The target was a bacterial DUF86 domain-containing protein: MVDKEKLAKYIRDLELYLNQIAELQKSDKQEFLRNWKVYDLAERKLHLVLETYLSIGEMVISEFGFRKPEKYSDIPRILCDNQIIPKDLSEKLIELAKFRNVLVHEYLYLDHERVYEHLQKDSFTVHEFLNCIKEFVREKE

The starting design was a 77-residue minibinder: QDDDDDDDDEREARKRARIREARRKIERAIRRIRKRNGGGPSRRDIARVFYDIFMEYDDDLDEEDFDEFYRALLRSQ

Predicted complex (target, then binder):
Amino acid sequence: MVDKEKLAKYIRDLELYLNQIAELQKSDKQEFLRNWKVYDLAERKLHLVLETYLSIGEMVISEFGFRKPEKYSDIPRILCDNQIIPKDLSEKLIELAKFRNVLVHEYLYLDHERVYEHLQKDSFTVHEFLNCIKEFVREKE
Amino acid sequence: QDDDDDDDDEREARKRARIREARRKIERAIRRIRKRNGGGPSRRDIARVFYDIFMEYDDDLDEEDFDEFYRALLRSQ
């Protein structure tokens, strides 16, 4: 049984971080690349978004007794195997799980141009993930 | 049982093959960078190569493998 209060908190947190991402997306590429305060904040918010989506996925997997993920990229695979997300979304979410792993590694000379690309793209994928999760949870009520 | 042991050996062989593939890609990238730069890779060059390798192999390889790839990139400076 899904802990609705805990899941709702994570969803609210993710929506907050996505709103903050939307504000950062307003910078054009040249402004972004020249402003260390902006691209450092974007990295921080991207990391929070990705961490939170993975946590939500892990909660669903655990609550419904699906197979246990061995790595973060297994989370979207398991959700896809259980028909919670479509395959094309799963492939995009796997890429995001890998990017989250880049963000937490100590080998970070992350090219800010790549951060900008993720900043502009990733929020749409995560919104789609949220919609699938909300629909799945509603169906189990 | 015996099938499980054979599967583990195949997984290890695949992992070793993936490590060799990644090393070859790193070596090629370093050669291209040296030709372009007339010297070793910059810090930004290392970050770009490492990002590409990490994104391709993160599913298959572990932290120790990536540590070695990163050290190889640093040594190429």

The target site combined helices and loops. It offered nonpolar and aromatic surface at Phe99, Val102, His105, Leu108, Tyr109, Leu110 and His118, positive charge at Lys71, Arg77, Lys98 and Arg114, and negative charge at Glu95, Glu106, Asp111 and Glu113.

All structures and outcomes were computed predictions, with nothing measured in a laboratory. Each step edited the running best, initially the starting design, which could not be placed reliably on the target.

## Step 1: Arg11

With lysine in place of Arg11, the binder was predicted to bind about as tightly as before. The lysine, in the first helix, found no lasting partner and was not kept.

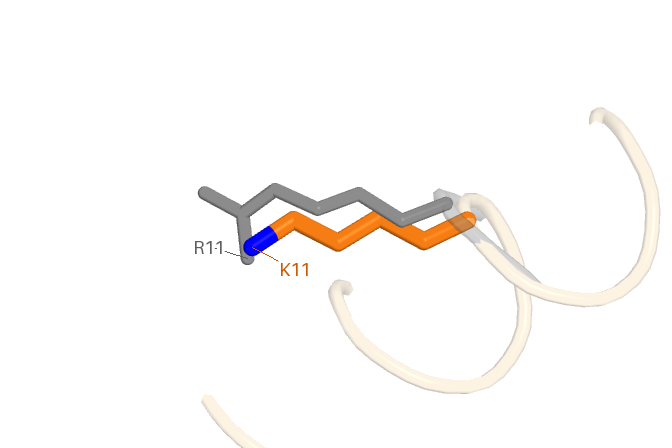
Lysine (orange) in place of Arg11 (gray), with no target residue (blue elsewhere) near enough to draw. Here and below, any dashes link polar atoms that lie close in one sampled model; a bond that most other predictions lack is treated as absent in the text.

## Step 2: Asp59

When it came to lysine in place of Asp59, predicted binding got worse. This charge reversal in the second helix left the binder's placement uncertain, so no contact explained the loss. Aspartate stayed.

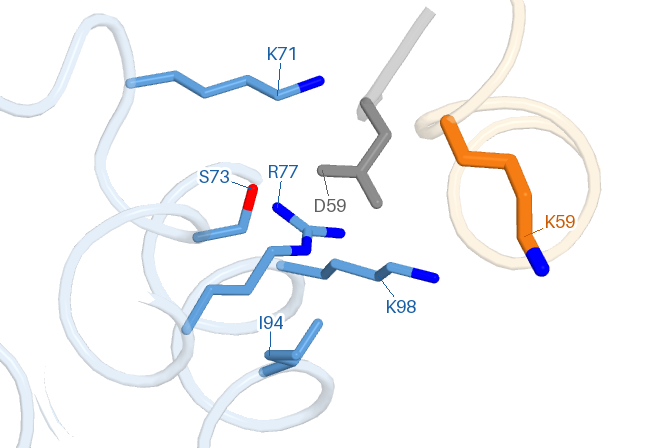
Lysine in place of Asp59, near target Lys71, Arg77 and Lys98.

## Step 3: Ala47

The computed outcome for isoleucine in place of Ala47 was a loss. The larger, branched side chain produced no reliable complex to interpret and was dropped.

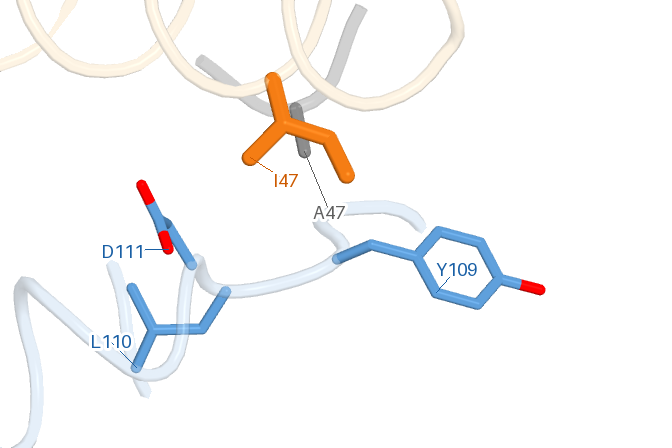
Isoleucine in place of Ala47, near target Tyr109, Leu110 and Asp111.

## Step 4: Ile46 and Asp58

With leucine in place of Ile46 and asparagine in place of Asp58, the binder ended up binding better in the prediction. Asn58 lay against target Lys98 and hydrogen-bonded to its backbone, while Leu46 held no steady contact. This pointed to the amide, which can donate hydrogen bonds as aspartate cannot, though neither edit was tested alone. Both were kept.

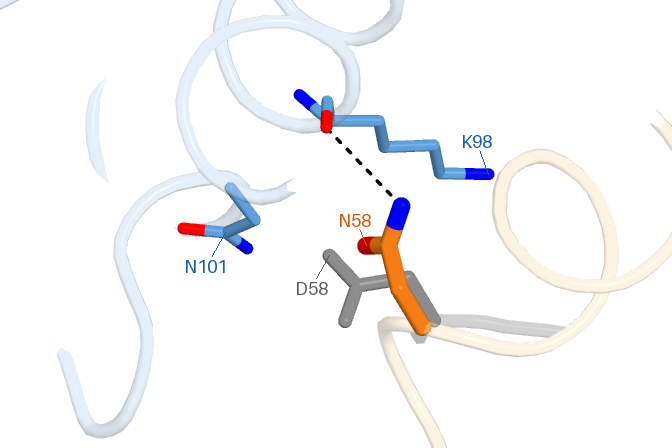
Asparagine in place of Asp58, near target Lys98 and Asn101.

## Step 5: Met55 and Tyr70

Leucine in place of Met55 and tryptophan in place of Tyr70 amounted to a large predicted downgrade. Met55 had nestled against target Lys98, Phe99 and Val102, and Tyr70, in the third helix, had hydrogen-bonded to the backbone of target Tyr107. Placement became uncertain again, perhaps because branching or a larger ring spoiled the fit. Neither edit was kept.

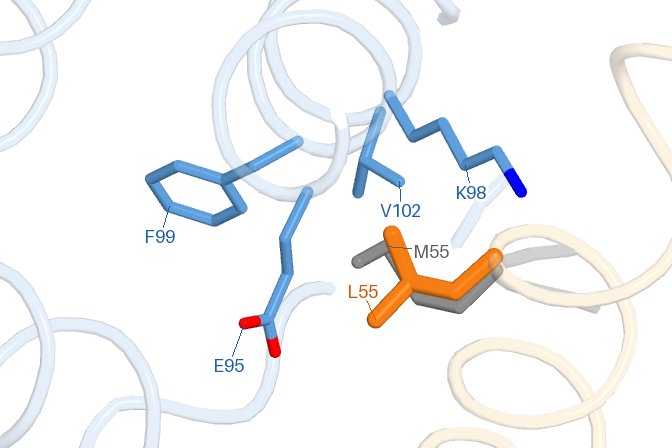
Leucine in place of Met55, near target Lys98, Phe99 and Val102.

## Step 6: Phe50 and Phe54

With asparagine in place of Phe50 and serine in place of Phe54, modelled binding surpassed that of the running best. Position 50 traded packing against target Leu108 for a hydrogen bond to the backbone of target Tyr109. Phe54 had covered target Asn101, Val102 and His105, whereas serine only grazed Val102. Contacts shifted along the second helix, suggesting that shedding two rings let it settle differently. Both edits were carried forward.

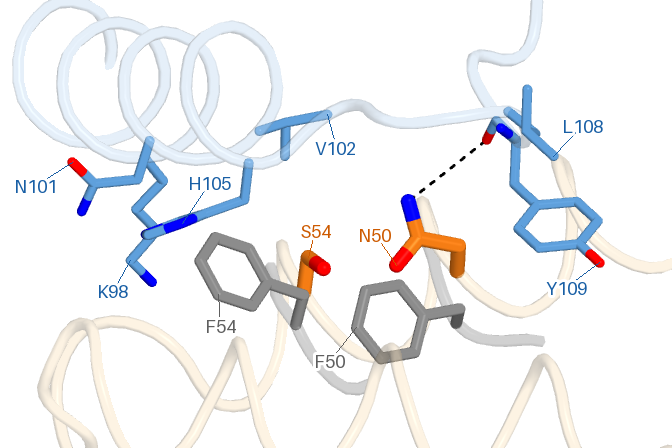
Asparagine and serine in place of Phe50 and Phe54, near target Val102, Leu108 and Tyr109.

## Step 7: Ala47 and Tyr51

With lysine in place of Ala47 and isoleucine in place of Tyr51, the binder was expected to bind far less tightly. Ala47 had touched target Tyr109 and Asp111, while Tyr51 had rested on target Phe99 and Arg114 and hydrogen-bonded to His118. The variant had no dependable placement, possibly for want of tyrosine's ring and hydroxyl, though lysine may have contributed. It was discarded.

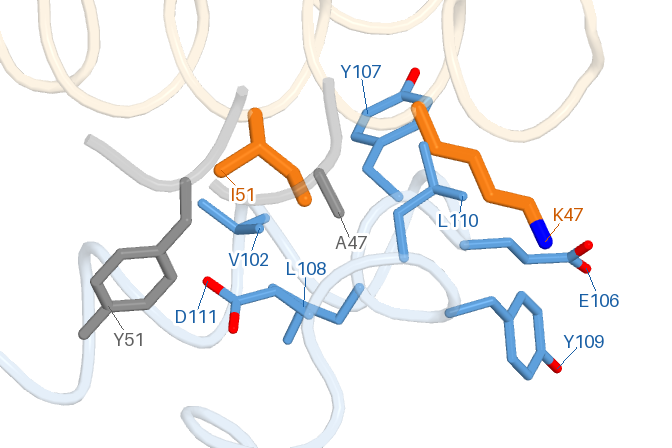
Lysine and isoleucine in place of Ala47 and Tyr51, near target Val102, Tyr109 and Asp111.

## Step 8: Arg34 and Glu63

With alanine in place of Arg34 and proline in place of Glu63, predicted binding stayed about where it was. Position 34 had no stable partner either way, and proline leaned on target His105 as glutamate had. Neither edit was adopted.

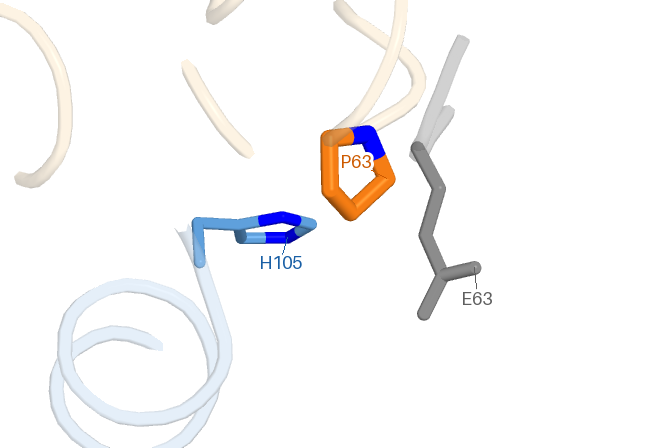
Proline in place of Glu63, near target His105.

## Step 9: Ala47, Tyr70 and Arg75

The computed outcome for leucine in place of Ala47, arginine in place of Tyr70 and alanine in place of Arg75 was a gain. Tyr70 had by then rested on target His105. Arginine instead lay along target Glu106 and Tyr109, forming a salt bridge to the glutamate, which also gained a hydrogen bond from binder Asn50. Leu47 retained alanine's partners, and position 75 had none. The charge pair was a plausible but unisolated cause. All three edits were kept.

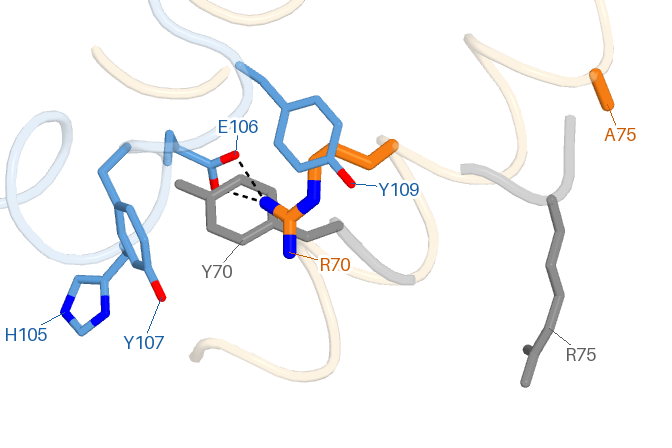
Arginine and alanine in place of Tyr70 and Arg75, with target His105, Glu106 and Tyr109.

## Step 10: Glu63

As for proline in place of Glu63, the binder ended up with better predicted binding. A hydrogen bond to target His105 gave way to packing against it. Proline's rigid ring may have steadied the third helix, but its neutral showing in step 8 suggested that any benefit depended on the rest of the sequence. It was kept.

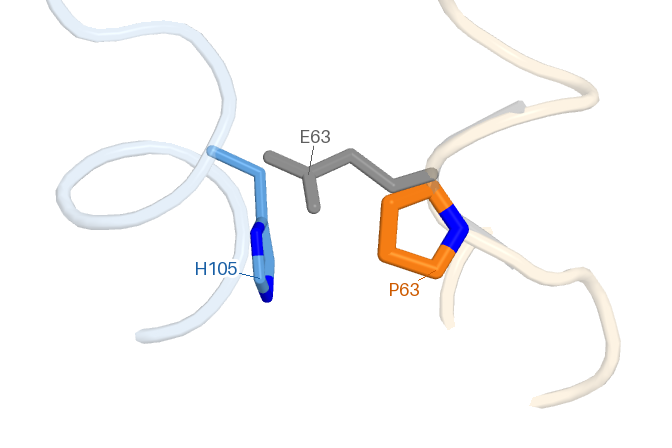
Proline in place of Glu63, beside target His105.

## Step 11: Arg11 and Leu47

Lysine in place of Arg11 and alanine in place of Leu47 were a predicted downgrade. Alanine still reached target Tyr109 and Asp111, but binder Arg70 stopped packing against target Glu106, and binder Asp60 lost a salt bridge to target Lys71. Since position 11 remained unengaged, the smaller side chain at 47 was the likelier cause. Both edits were dropped.

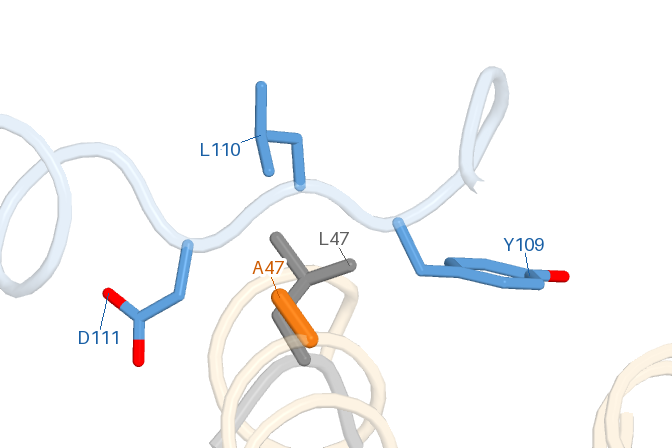
Alanine in place of Leu47, near target Tyr109, Leu110 and Asp111.

## Step 12: Asp9 and Gly40

With glutamate in place of Asp9 and proline in place of Gly40, modelled binding trailed that of the running best. Neither position engaged the target before or after, so contacts gave no explanation, though proline may have constrained the binder's loop. Neither edit was retained.

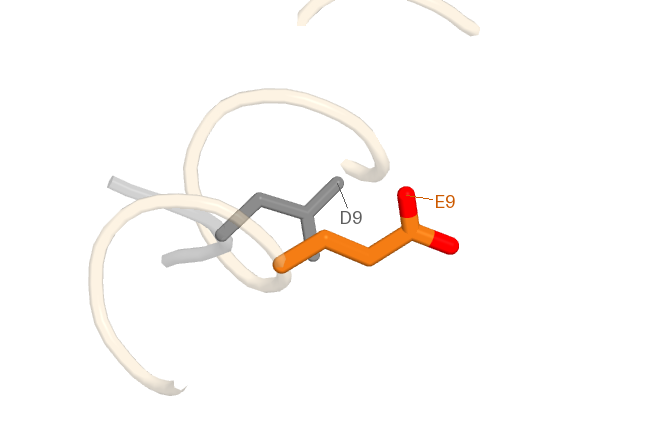
Glutamate in place of Asp9, with no target residue nearby.

## Step 13: Arg44 and Leu74

With lysine in place of Arg44 and valine in place of Leu74, the binder was predicted to bind more tightly. Position 44 gave up a salt bridge to target Glu113, and position 74 still only brushed target Tyr109. The benefit may have been indirect: binder Leu47 reached target Leu110, and the backbone of binder Asp59 hydrogen-bonded to target Lys71. Both edits entered the running best.

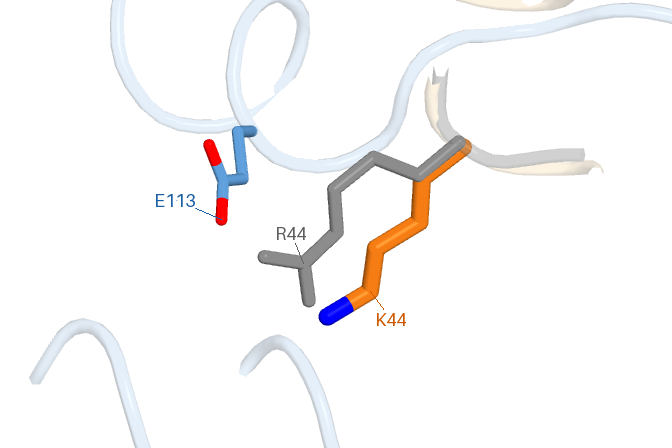
Lysine in place of Arg44, near target Glu113.

## Step 14: Leu47 and Ser54

When it came to phenylalanine in place of Leu47 and histidine in place of Ser54, predicted binding got far worse. Phenylalanine kept leucine's partners, and histidine pressed on target Val102 and Glu106, which serine had only grazed, hydrogen-bonding to the latter. Yet binder Arg43 lost its hydrogen bond to the backbone of target Leu108, hinting that the added bulk displaced other contacts. The pair was rejected.

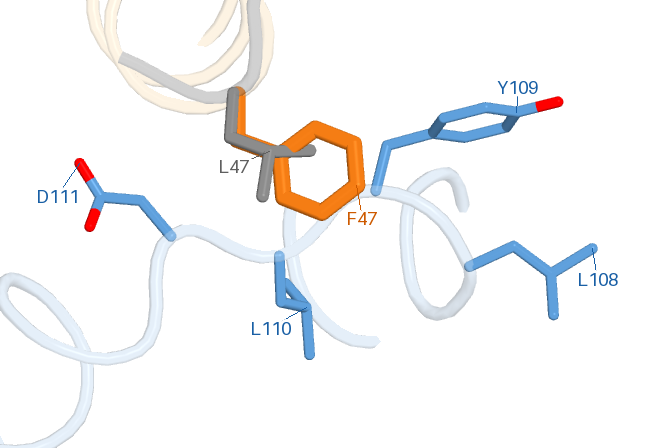
Phenylalanine in place of Leu47, near target Leu108 through Asp111.

## Step 15: Tyr51, Arg70 and Val74

The computed outcome for tryptophan in place of Tyr51, lysine in place of Arg70 and threonine in place of Val74 was a large loss. Tryptophan touched more of the target but lacked the hydrogen bond to its His118. Lysine preserved the salt bridge to target Glu106, threonine held no contact, and binder Asp59 lost its bonds to target Lys71. Broader packing apparently did not offset these changes, and nothing was kept.

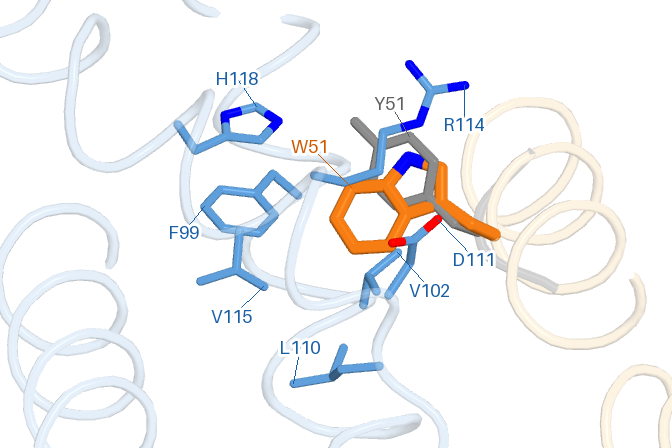
Tryptophan in place of Tyr51, near target Phe99, Arg114 and His118.

## Step 16: Phe66 and Arg70

With methionine in place of both Phe66 and Arg70, the binder ended up binding far worse in the prediction. Position 66 skimmed target Glu106 either way. Uncharged Met70 forfeited the salt bridge to that residue and the packing against target Tyr109, making it the stronger suspect. Both edits were discarded.

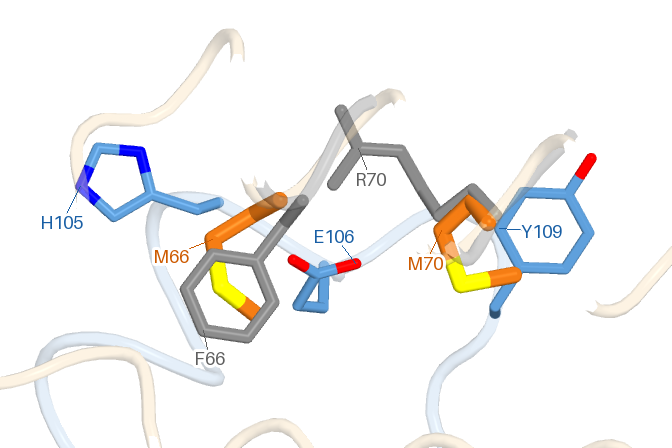
Methionine in place of Phe66 and Arg70, near target His105, Glu106 and Tyr109.

## Step 17: Leu47 and Arg48

Glutamate in place of Leu47 and lysine in place of Arg48 were a steep predicted downgrade. Glutamate put negative charge beside target Asp111, and lysine, although positive, failed to reproduce arginine's salt bridges to target Asp111 and Glu113. Either could have explained the loss, and neither was kept.

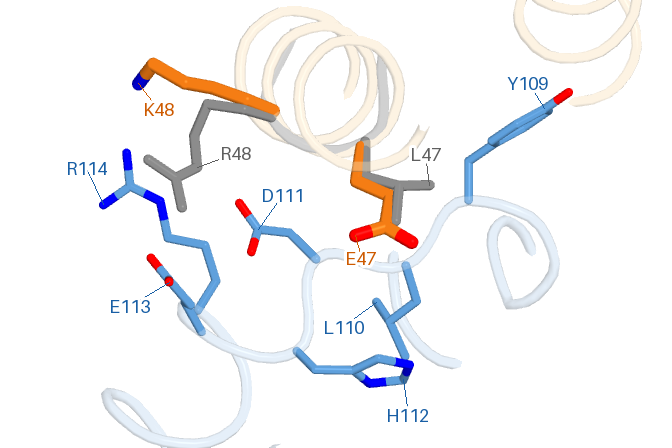
Glutamate and lysine in place of Leu47 and Arg48, near target Asp111, Glu113 and Arg114.

## Step 18: Leu47 and Asn58

With methionine in place of Leu47 and arginine in place of Asn58, modelled binding trailed far behind the running best. Methionine kept leucine's partners. Arginine exchanged the backbone hydrogen bond at target Lys98 for a salt bridge to target Glu106, while binder Asp59 lost its bonds to target Lys71. The new charge pair may have come at the cost of anchoring this end of the helix. Both edits were dropped.

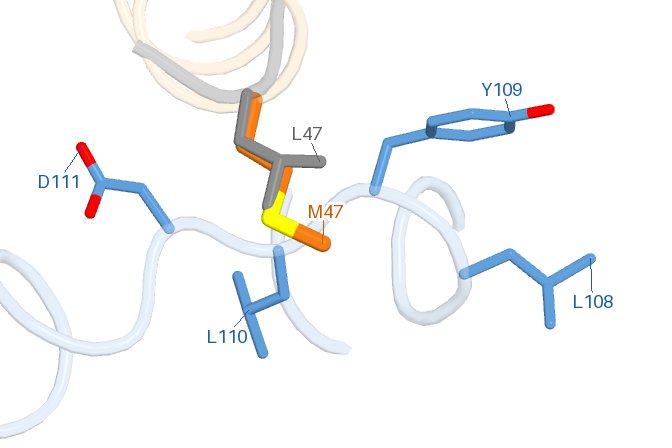
Methionine in place of Leu47, near target Leu108 through Asp111.

## What the predictions favored

The best design, from step 13, had a confidently modelled interface and far better predicted binding than the start: QDDDDDDDDEREARKRARIREARRKIERAIRRIRKRNGGGPSRKDLLRVNYDISMEYNDDLDPEDFDEFRRALVASQ

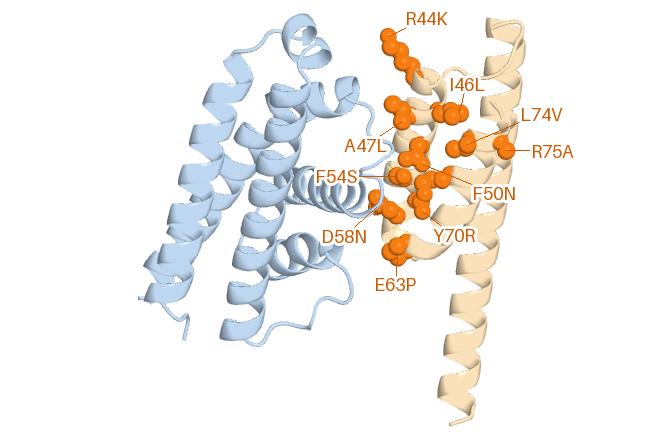
The final complex, with the target pale blue, the binder pale orange and side chains changed from the start as orange spheres.

The binder's second helix carried most of the interface. For packing, the predictions favored a medium-sized nonpolar Leu47 against target Tyr109, Leu110 and Asp111, and a flexible Met55 against target Lys98, Phe99 and Val102. Between them, Tyr51 offered a ring to target Phe99 and a hydrogen bond to target His118, while position 54 fared best small.

Polar contacts surrounded this core. Binder Arg43 and Asn58 bonded to the target's backbone, Arg48 paired with target Asp111 and Glu113, and Asp59 with target Lys71 and Arg77. Binder Asn50 and the third helix's Arg70 converged on target Glu106, and Pro63 rested on target His105.

The predictions disfavored positive charge at binder position 59. They also went against variants with extra bulk at 51, 54 or 58, an acid or aromatic ring at 47, or replacements for Arg48, Tyr51, Met55 or Arg70, although those lessons came from combined edits. Overall, they favored matched size and charge over simply touching more of the target.